# Recognition of a loop and a strand on a sesame S-protein homolog

An isoleucine in a loop of the S-protein homolog from Sesamum offered a branched, nonpolar knob, around which a 71-residue minibinder gathered aromatic and aliphatic side chains. All structures and binding outcomes described here were computed predictions, and none was measured experimentally.

Target sequence: MRKYEVHVVNNLPERSPSLFVHCASKDQELINSTLSVHADYNWHFTMKFGATTIFFCRFWWGSKDKSFEVFNSKISYLCDWDGEIKDGICAWSVQEDGFYFANQIQPRGLRKMYGWT

Starting binder: RRRYRYRLTVTADGDVYVTVTTTTGGDDTNTVRIRYPRLTKEEVRALRKLAAKRASMTDDERSKYLKAQFA

Structure prediction before any mutation:
Amino acid sequence: MRKYEVHVVNNLPERSPSLFVHCASKDQELINSTLSVHADYNWHFTMKFGATTIFFCRFWWGSKDKSFEVFNSKISYLCDWDGEIKDGICAWSVQEDGFYFANQIQPRGLRKMYGWT
Amino acid sequence: RRRYRYRLTVTADGDVYVTVTTTTGGDDTNTVRIRYPRLTKEEVRALRKLAAKRASMTDDERSKYLKAQFA
């Protein structure tokens, strides 16, 4: 079994409209929420050996939106996973020009994965 | 039947943590934690009011609330 922690962090410019987020997997619907700037929306789960867990999120910001899988088998390899010693950290930074990923909550480097729709 | 249970904590440095446990059919199915940095008193009041409202919603009320967020 593998443990993961997924974070969605609102790193939009100060004084931006709030970010609205709604996430789900096949078996779980997570509470939809409005995030002020710098808010951190997070959850953890355990993925069984051989299982495939997918969480997808939809994001709304003003007139912009985007939907994508914030966690899937490919993303799980990018998280800071080290056997059963430490939970994998999958941190998404939502920014004005798109969505950035890191394996740390306070990252030293970010990878841009998507733009807004 | 889905229900939400909210817990809000304000830390000494002014951050607000919200833990939301979702219950379906009497069983807890997930927990989401949200950290809000340095909310104003007005924002905390609004968040507590929203949390209480959402904790008391029926499934029908919840659906209407969700649609209103995107209108």

That isoleucine, I31, was surrounded by the binder's Y4, Y6, V20, V32 and R54. The binder's third strand paired with the target backbone at D40 and N42, while its second helix reached target F20 and W60. Each round applied edits to the template, meaning the best design so far.

## The paired strand and its surroundings

Round 1 tested V32T+P37S. Binder V32, on the third strand, had nestled among target L30, I31 and Y41, and P37, in the following loop, had rested on target H38. The variant underperformed the template by a wide margin in silico. The binder settled differently, with T32 only grazing target D27 and Q28, and S37 making no lasting contact. Threonine is about the size of valine, so its hydroxyl may have been unwelcome in this nonpolar patch, although losing the proline could also have mattered.

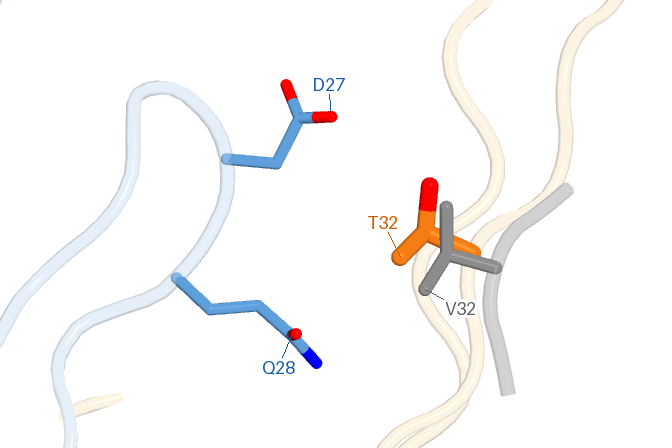
V32T near target D27 and Q28, with the old binder laid onto the new pose, the old side chain gray, the new one orange and target residues blue. Throughout, dashed lines are the polar contacts of just the one model drawn; the text follows the consensus of the predictions, so the two can differ.

Round 2 introduced R33N+L50T. Binder R33, on the third strand, had hydrogen-bonded to target N42 through its own backbone, while L50, on the first helix, had no regular partner on the target. This design outperformed the template in silico and replaced it, carrying both edits forward. N33 kept the backbone bonds and added a side-chain hydrogen bond to N42. A short amide plausibly suited the amide across the strand pair, though its effect was not separated from that of T50, which stayed out of contact.

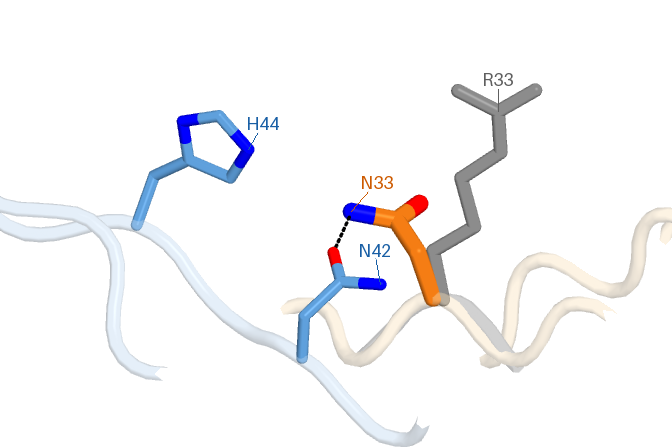
R33N beside target N42 and H44.

In round 3, T22Y+R38I replaced a second-strand threonine that had brushed target E29 and a loop arginine with no persistent target contact. The pair underperformed severely in silico. No reliable placement of the binder emerged, so contacts could not explain the result; crowding by the larger tyrosine was one possibility.

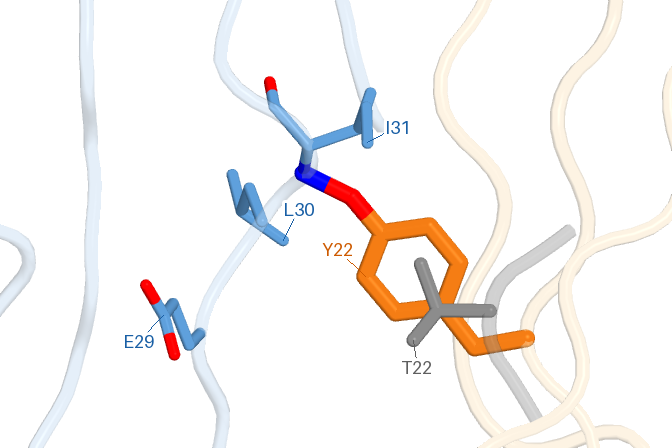
T22Y with target E29, L30 and I31.

## Around target I31 and N32

Round 4 combined R2T+R54L. Binder R2, on the first strand, had formed a salt bridge with target E29. R54, on the first helix, had lain against target I31 and hydrogen-bonded to both the backbone and side chain of N32. In silico, the variant greatly underperformed. Neither replacement held on to the target, although binder L66 gained contact with target F20. The shorter, uncharged residues probably lacked the reach and polar groups for these tasks.

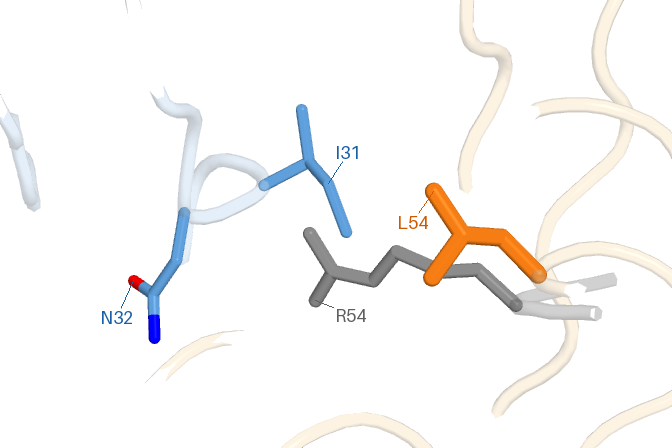
R54L with target I31 and N32.

Round 5, Y4L+Y6R, changed the first-strand tyrosines that had leaned on target I31. It underperformed the template in silico. L4 still touched I31, but R6 did not, and the binder shifted: its L66 left target N32, and its F70 left target F20 and W60. The rings around I31 may thus have helped position the second helix as well.

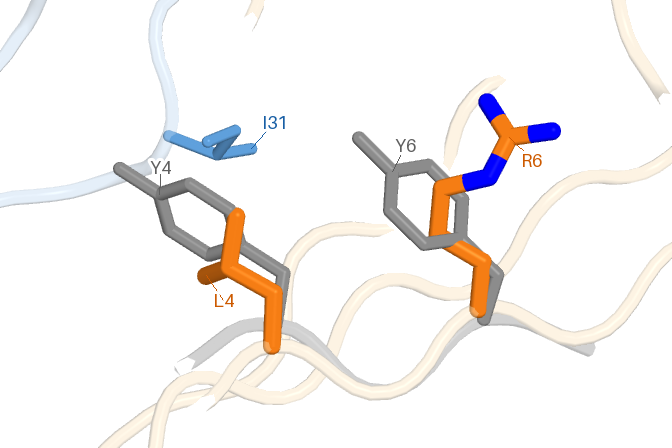
Y4L+Y6R around target I31.

Round 6 made R54P+L66M, replacing the arginine that had engaged target I31 and N32 and a second-helix leucine that had also met N32. The design underperformed in silico. P54 lost hold of the target, and M66 merely skimmed target T34. Binder R62 and K67 found target I31 and F20 respectively, while binder F70 traded F20 and W60 for T34. Proline could not supply arginine's hydrogen bonds and may also have distorted the first helix.

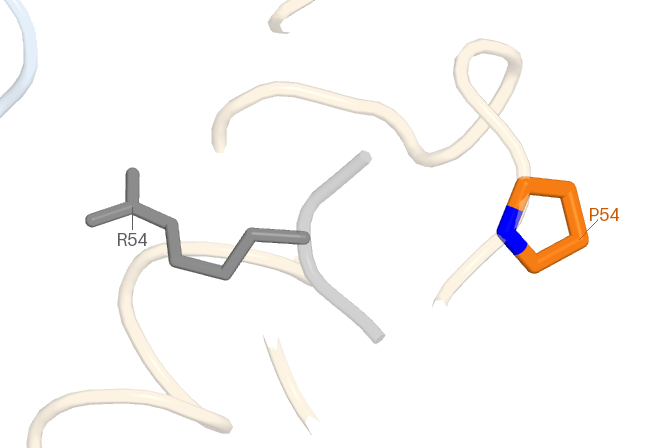
R54P, with the old binder laid onto the new pose and no target residue near enough to draw.

Round 7 tested Y4F+R54K, at binder positions that had both touched target I31, with R54 also bonding to N32. These edits underperformed in silico. F4 stayed against I31, but K54 retained only the bond to the N32 backbone, and binder L66 slipped off N32. Positive charge alone apparently did not replace arginine's broad, flat set of hydrogen-bond donors.

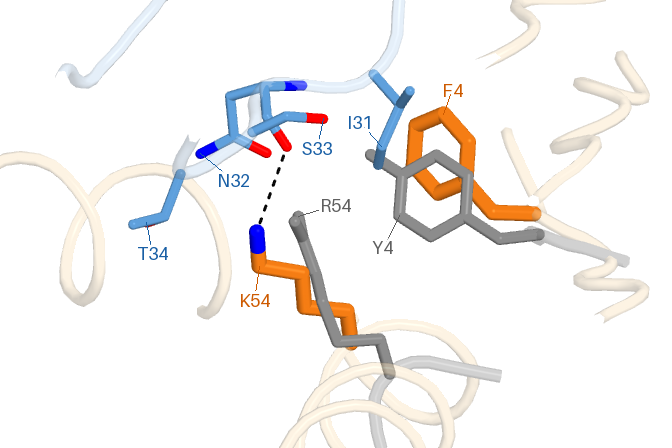
Y4F+R54K with target I31, N32, S33 and T34.

In round 8, Y4F+R54Y altered the same binder residues facing target I31 and N32. This combination also underperformed the template in silico. F4 again kept its contact, whereas Y54 scarcely reached N32. A rigid ring seemed a poor substitute for arginine, but because both rounds included Y4F, a cost from the missing Y4 hydroxyl could not be excluded.

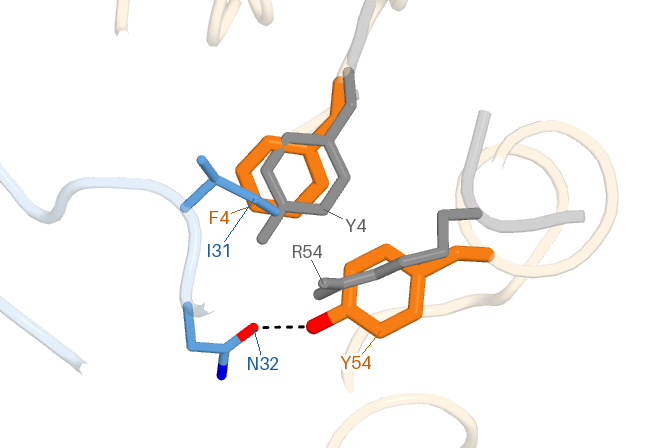
Y4F+R54Y with target I31 and N32.

## The second helix and the surface at target F20 and T34

Round 9 paired Y36F+F70V. Binder Y36, on the third strand, had touched target A39 and hydrogen-bonded to the T34 backbone; F70, on the second helix, had covered target F20 and W60. The variant underperformed in silico. F36 kept A39 but lost the hydrogen bond, and V70 moved to target S18. Binder R2 lost its salt bridge, and R54 released I31 and the N32 backbone. Binder R62 met I31 instead, while D59 bonded to N32 but approached the like-charged target E29. Removing the tyrosine hydroxyl may have allowed this rearrangement.

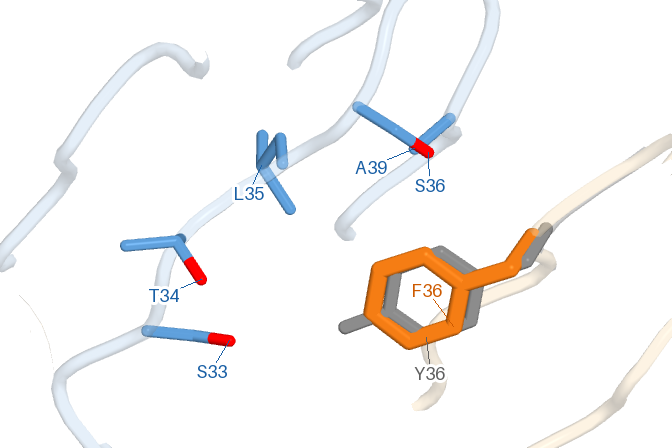
Y36F among target S33, T34, L35, S36 and A39.

Round 10 applied L66K+F70V to the second helix, where L66 had touched target N32 and F70 the rings of target F20 and W60. In silico it outperformed the template, and both edits were carried forward. K66 lay along target F20 and H22 and hydrogen-bonded to H22, V70 retained F20 and W60, and binder R54 settled against N32. Lysine likely fitted because it offered the rings a hydrocarbon stem with a polar tip. F70V had also appeared in round 9, so its value could not be judged apart from its partner.

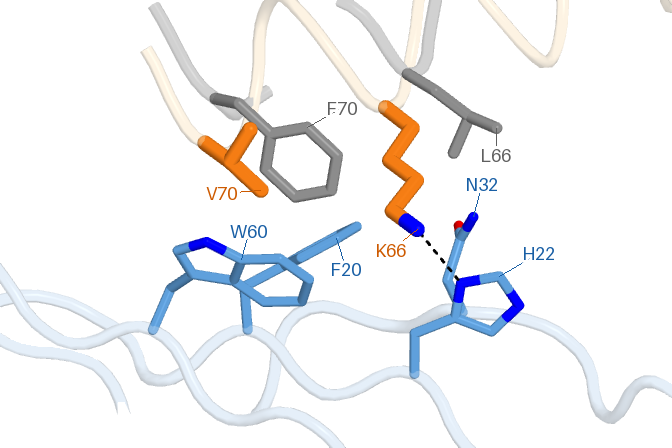
L66K+F70V with target F20, H22, N32 and W60.

Round 11 brought D28R+Q69D. Binder D28, on the third strand, had no stable target contact, whereas Q69, on the second helix, had rested on target F20 and hydrogen-bonded to T34. The design underperformed the new template in silico. R28 gained a bond to the backbone of target D27, but D69 only brushed T34, and binder R54 and K66 no longer fitted closely against target N32 and H22. Aspartate was probably too short to stand in for glutamine.

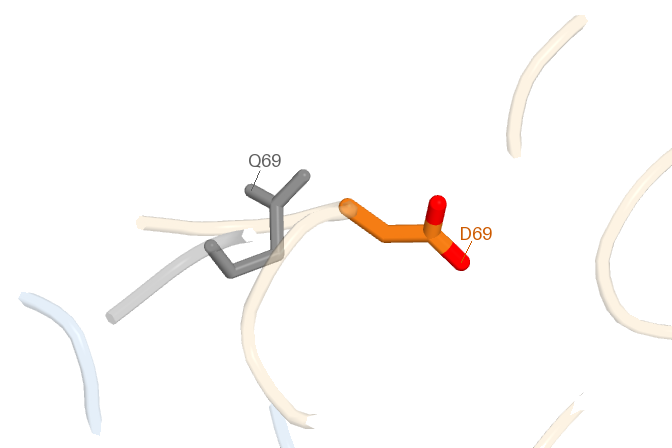
Q69D, with the old binder laid onto the new pose and no target residue within drawing range.

Round 12, Y65I+Q69D, changed that glutamine together with binder Y65, a helix neighbor that had lightly touched target F20, N32 and T34. Again the variant underperformed in silico. Neither new residue stayed on the target. The same close contacts of R54 and K66 disappeared, and V70 left target W60 as binder K67 moved onto F20 and W60, suggesting a reseated helix.

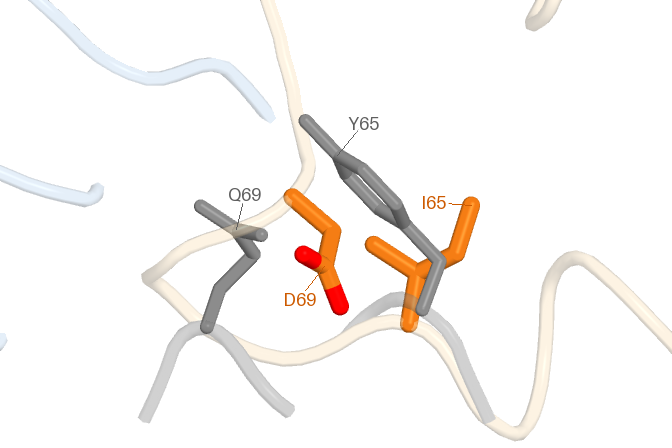
Y65I+Q69D, with the old binder laid onto the new pose and no target residue close enough to show.

In round 13, I34V+Y65I joined the edit of that lightly engaged tyrosine to one at binder I34, which had pressed on target Y41 from the third strand. The result underperformed heavily in silico. V34 still met Y41, I65 had no lasting contact, R54 loosened against target N32, and Q69 lost its bond to target T34. A smaller side chain may have fitted Y41 less snugly, but the contacts did not fully explain so large a decline.

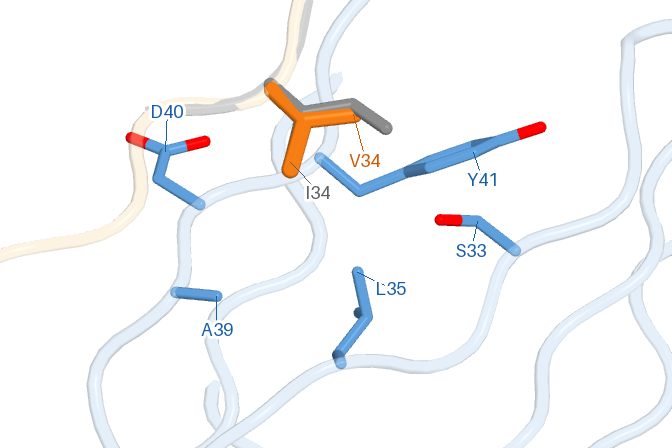
I34V with target S33, L35, A39, D40 and Y41.

Round 14 tested T21V+Q69D, coupling a second-strand threonine without a steady target partner to the glutamine at target F20 and T34. It underperformed in silico. Neither replacement engaged the target, and binder R54 and K66 again loosened at N32 and H22. The recurrence of this pattern with different partners implicated Q69D, although it was never tested alone.

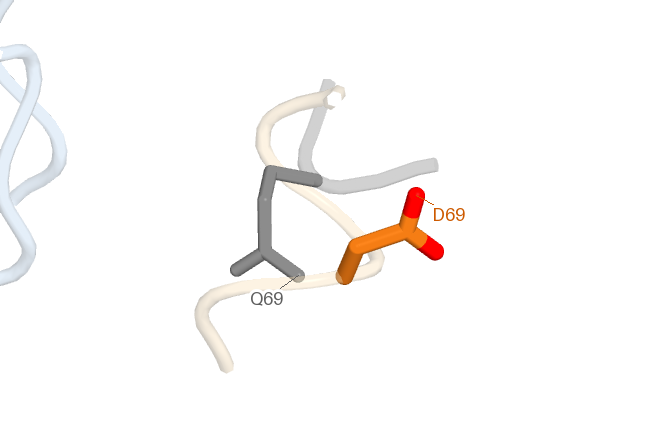
Q69D, with the old binder overlaid on the new pose and no target residue near enough to appear.

## The patches at target L30 and H22

Round 15 made V32M+R35K on the third strand. Binder V32 had sat among target L30, I31 and Y41, and R35 had paired backbone to backbone with target D40. The variant underperformed by far in silico. Its position on the target was too uncertain to assign contacts. Since lysine could in principle preserve a backbone bond, the longer methionine seemed the likelier cause.

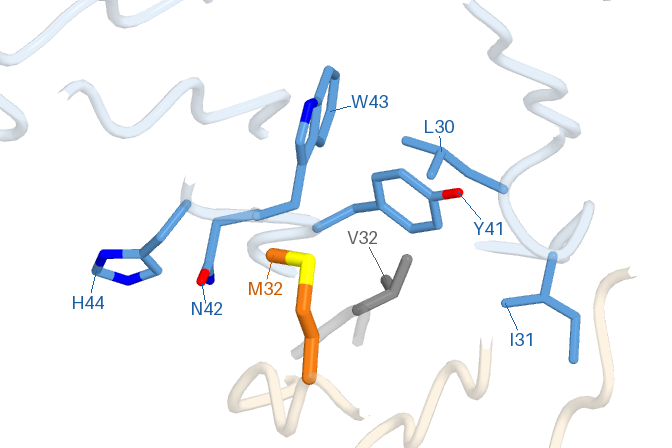
V32M laid onto the earlier design's pose, with target L30, I31, Y41, N42, W43 and H44.

Round 16, V32F+Q69E, replaced the same valine and the glutamine that had met target F20 and T34. In silico, this design also underperformed sharply. F32 touched target L30 and W43 but not I31 or Y41, and E69 kept F20 without the T34 bond. Binder K66 gained target N32, but N30 lost target E29 and L30, and N33 lost a bond from its backbone to N42. The bulky ring may have pried the strand out of place.

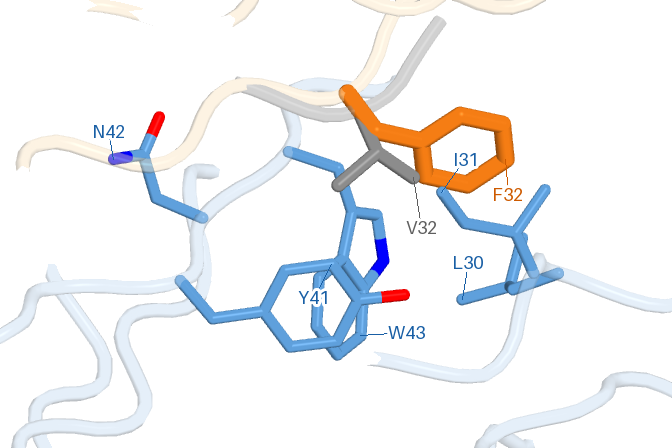
V32F with target L30, I31, Y41, N42 and W43.

Round 17 introduced N33D+K66Q, where binder N33 had bonded to target N42 and K66 had engaged target F20 and H22. The edits strongly underperformed the template in silico. No dependable arrangement was predicted, leaving the cause unresolved. Both made the binder more negative, perhaps unfavorably for a site containing target E29 and D40.

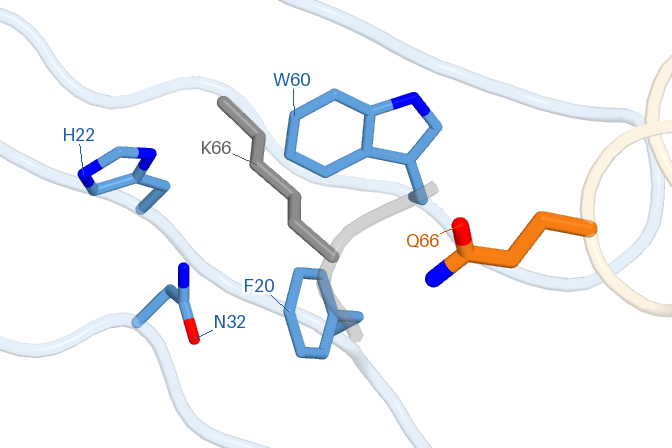
K66Q laid onto the earlier design's pose, with target F20, H22, N32 and W60.

Round 18 tried Y65F+V70Y on the second helix, where Y65 had skimmed target F20, N32 and T34, and V70 had rested on F20 and W60. The pair underperformed in silico. Y70 kept both rings, reached target H22 and hydrogen-bonded to N32, while F65 made no regular contact. Binder K66 took over from R54 in lying against N32. The added contacts may have come at the expense of a better existing fit.

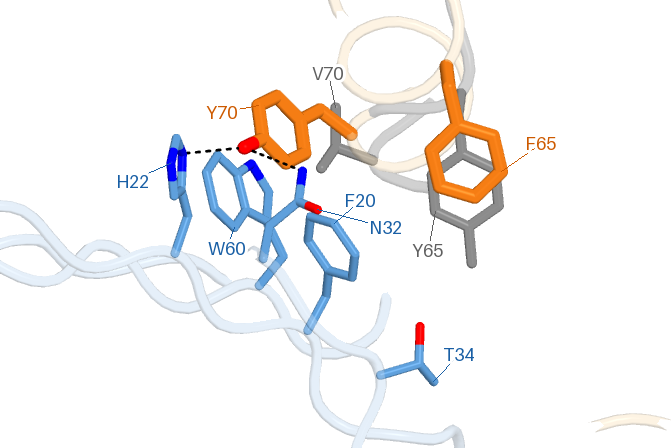
Y65F+V70Y with target F20, H22, N32, T34 and W60.

Round 19 combined N30G+R54K. Binder N30, on the third strand, had touched target L30 and bonded to the E29 backbone, and R54 had held target I31 and N32. The variant underperformed substantially in silico. G30 only grazed target Q28, while K54 kept the hydrogen bonds to N32 without nestling against the loop. The decline exceeded that of round 7, hinting at a cost from glycine, though the templates and partner edits differed.

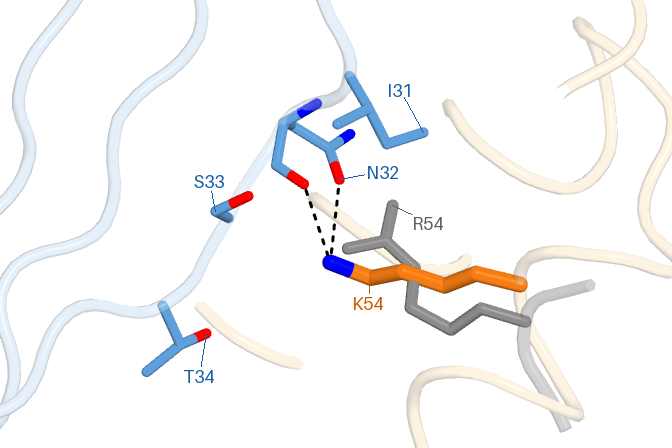
R54K with target I31, N32, S33 and T34.

## The whole interface

The best design was that of round 10, carrying R33N+L50T+L66K+F70V. It far outperformed the starting binder in silico, and its interface was predicted with confidence.

Final binder: RRRYRYRLTVTADGDVYVTVTTTTGGDDTNTVNIRYPRLTKEEVRALRKTAAKRASMTDDERSKYKKAQVA

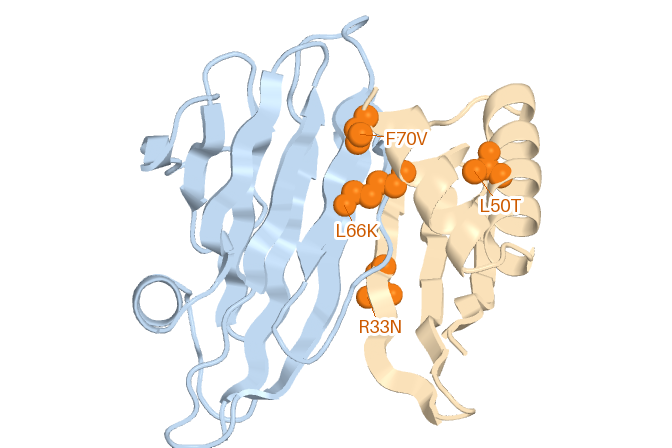
The final complex, with the target pale blue, the binder pale orange and side chains that differ from the start as orange spheres.

Because edits came in pairs, preferences at single positions remained inferences. Along the binder's third strand, the predictions favored N30 at target E29 and L30, a compact nonpolar V32, the N33 amide opposite target N42, I34 on target Y41, and the Y36 hydroxyl at the backbone of target T34. Around target I31, they favored tyrosines at binder positions 4 and 6 and an arginine at 54 that also bonded to N32, with binder R2 facing E29. Over target F20, H22 and W60, they favored lysine at binder position 66 together with valine at 70, and a neutral glutamine at 69 reaching T34. They disfavored designs with a polar or larger residue at 32, an acid at 69, or any tested replacement for R54 or Y65.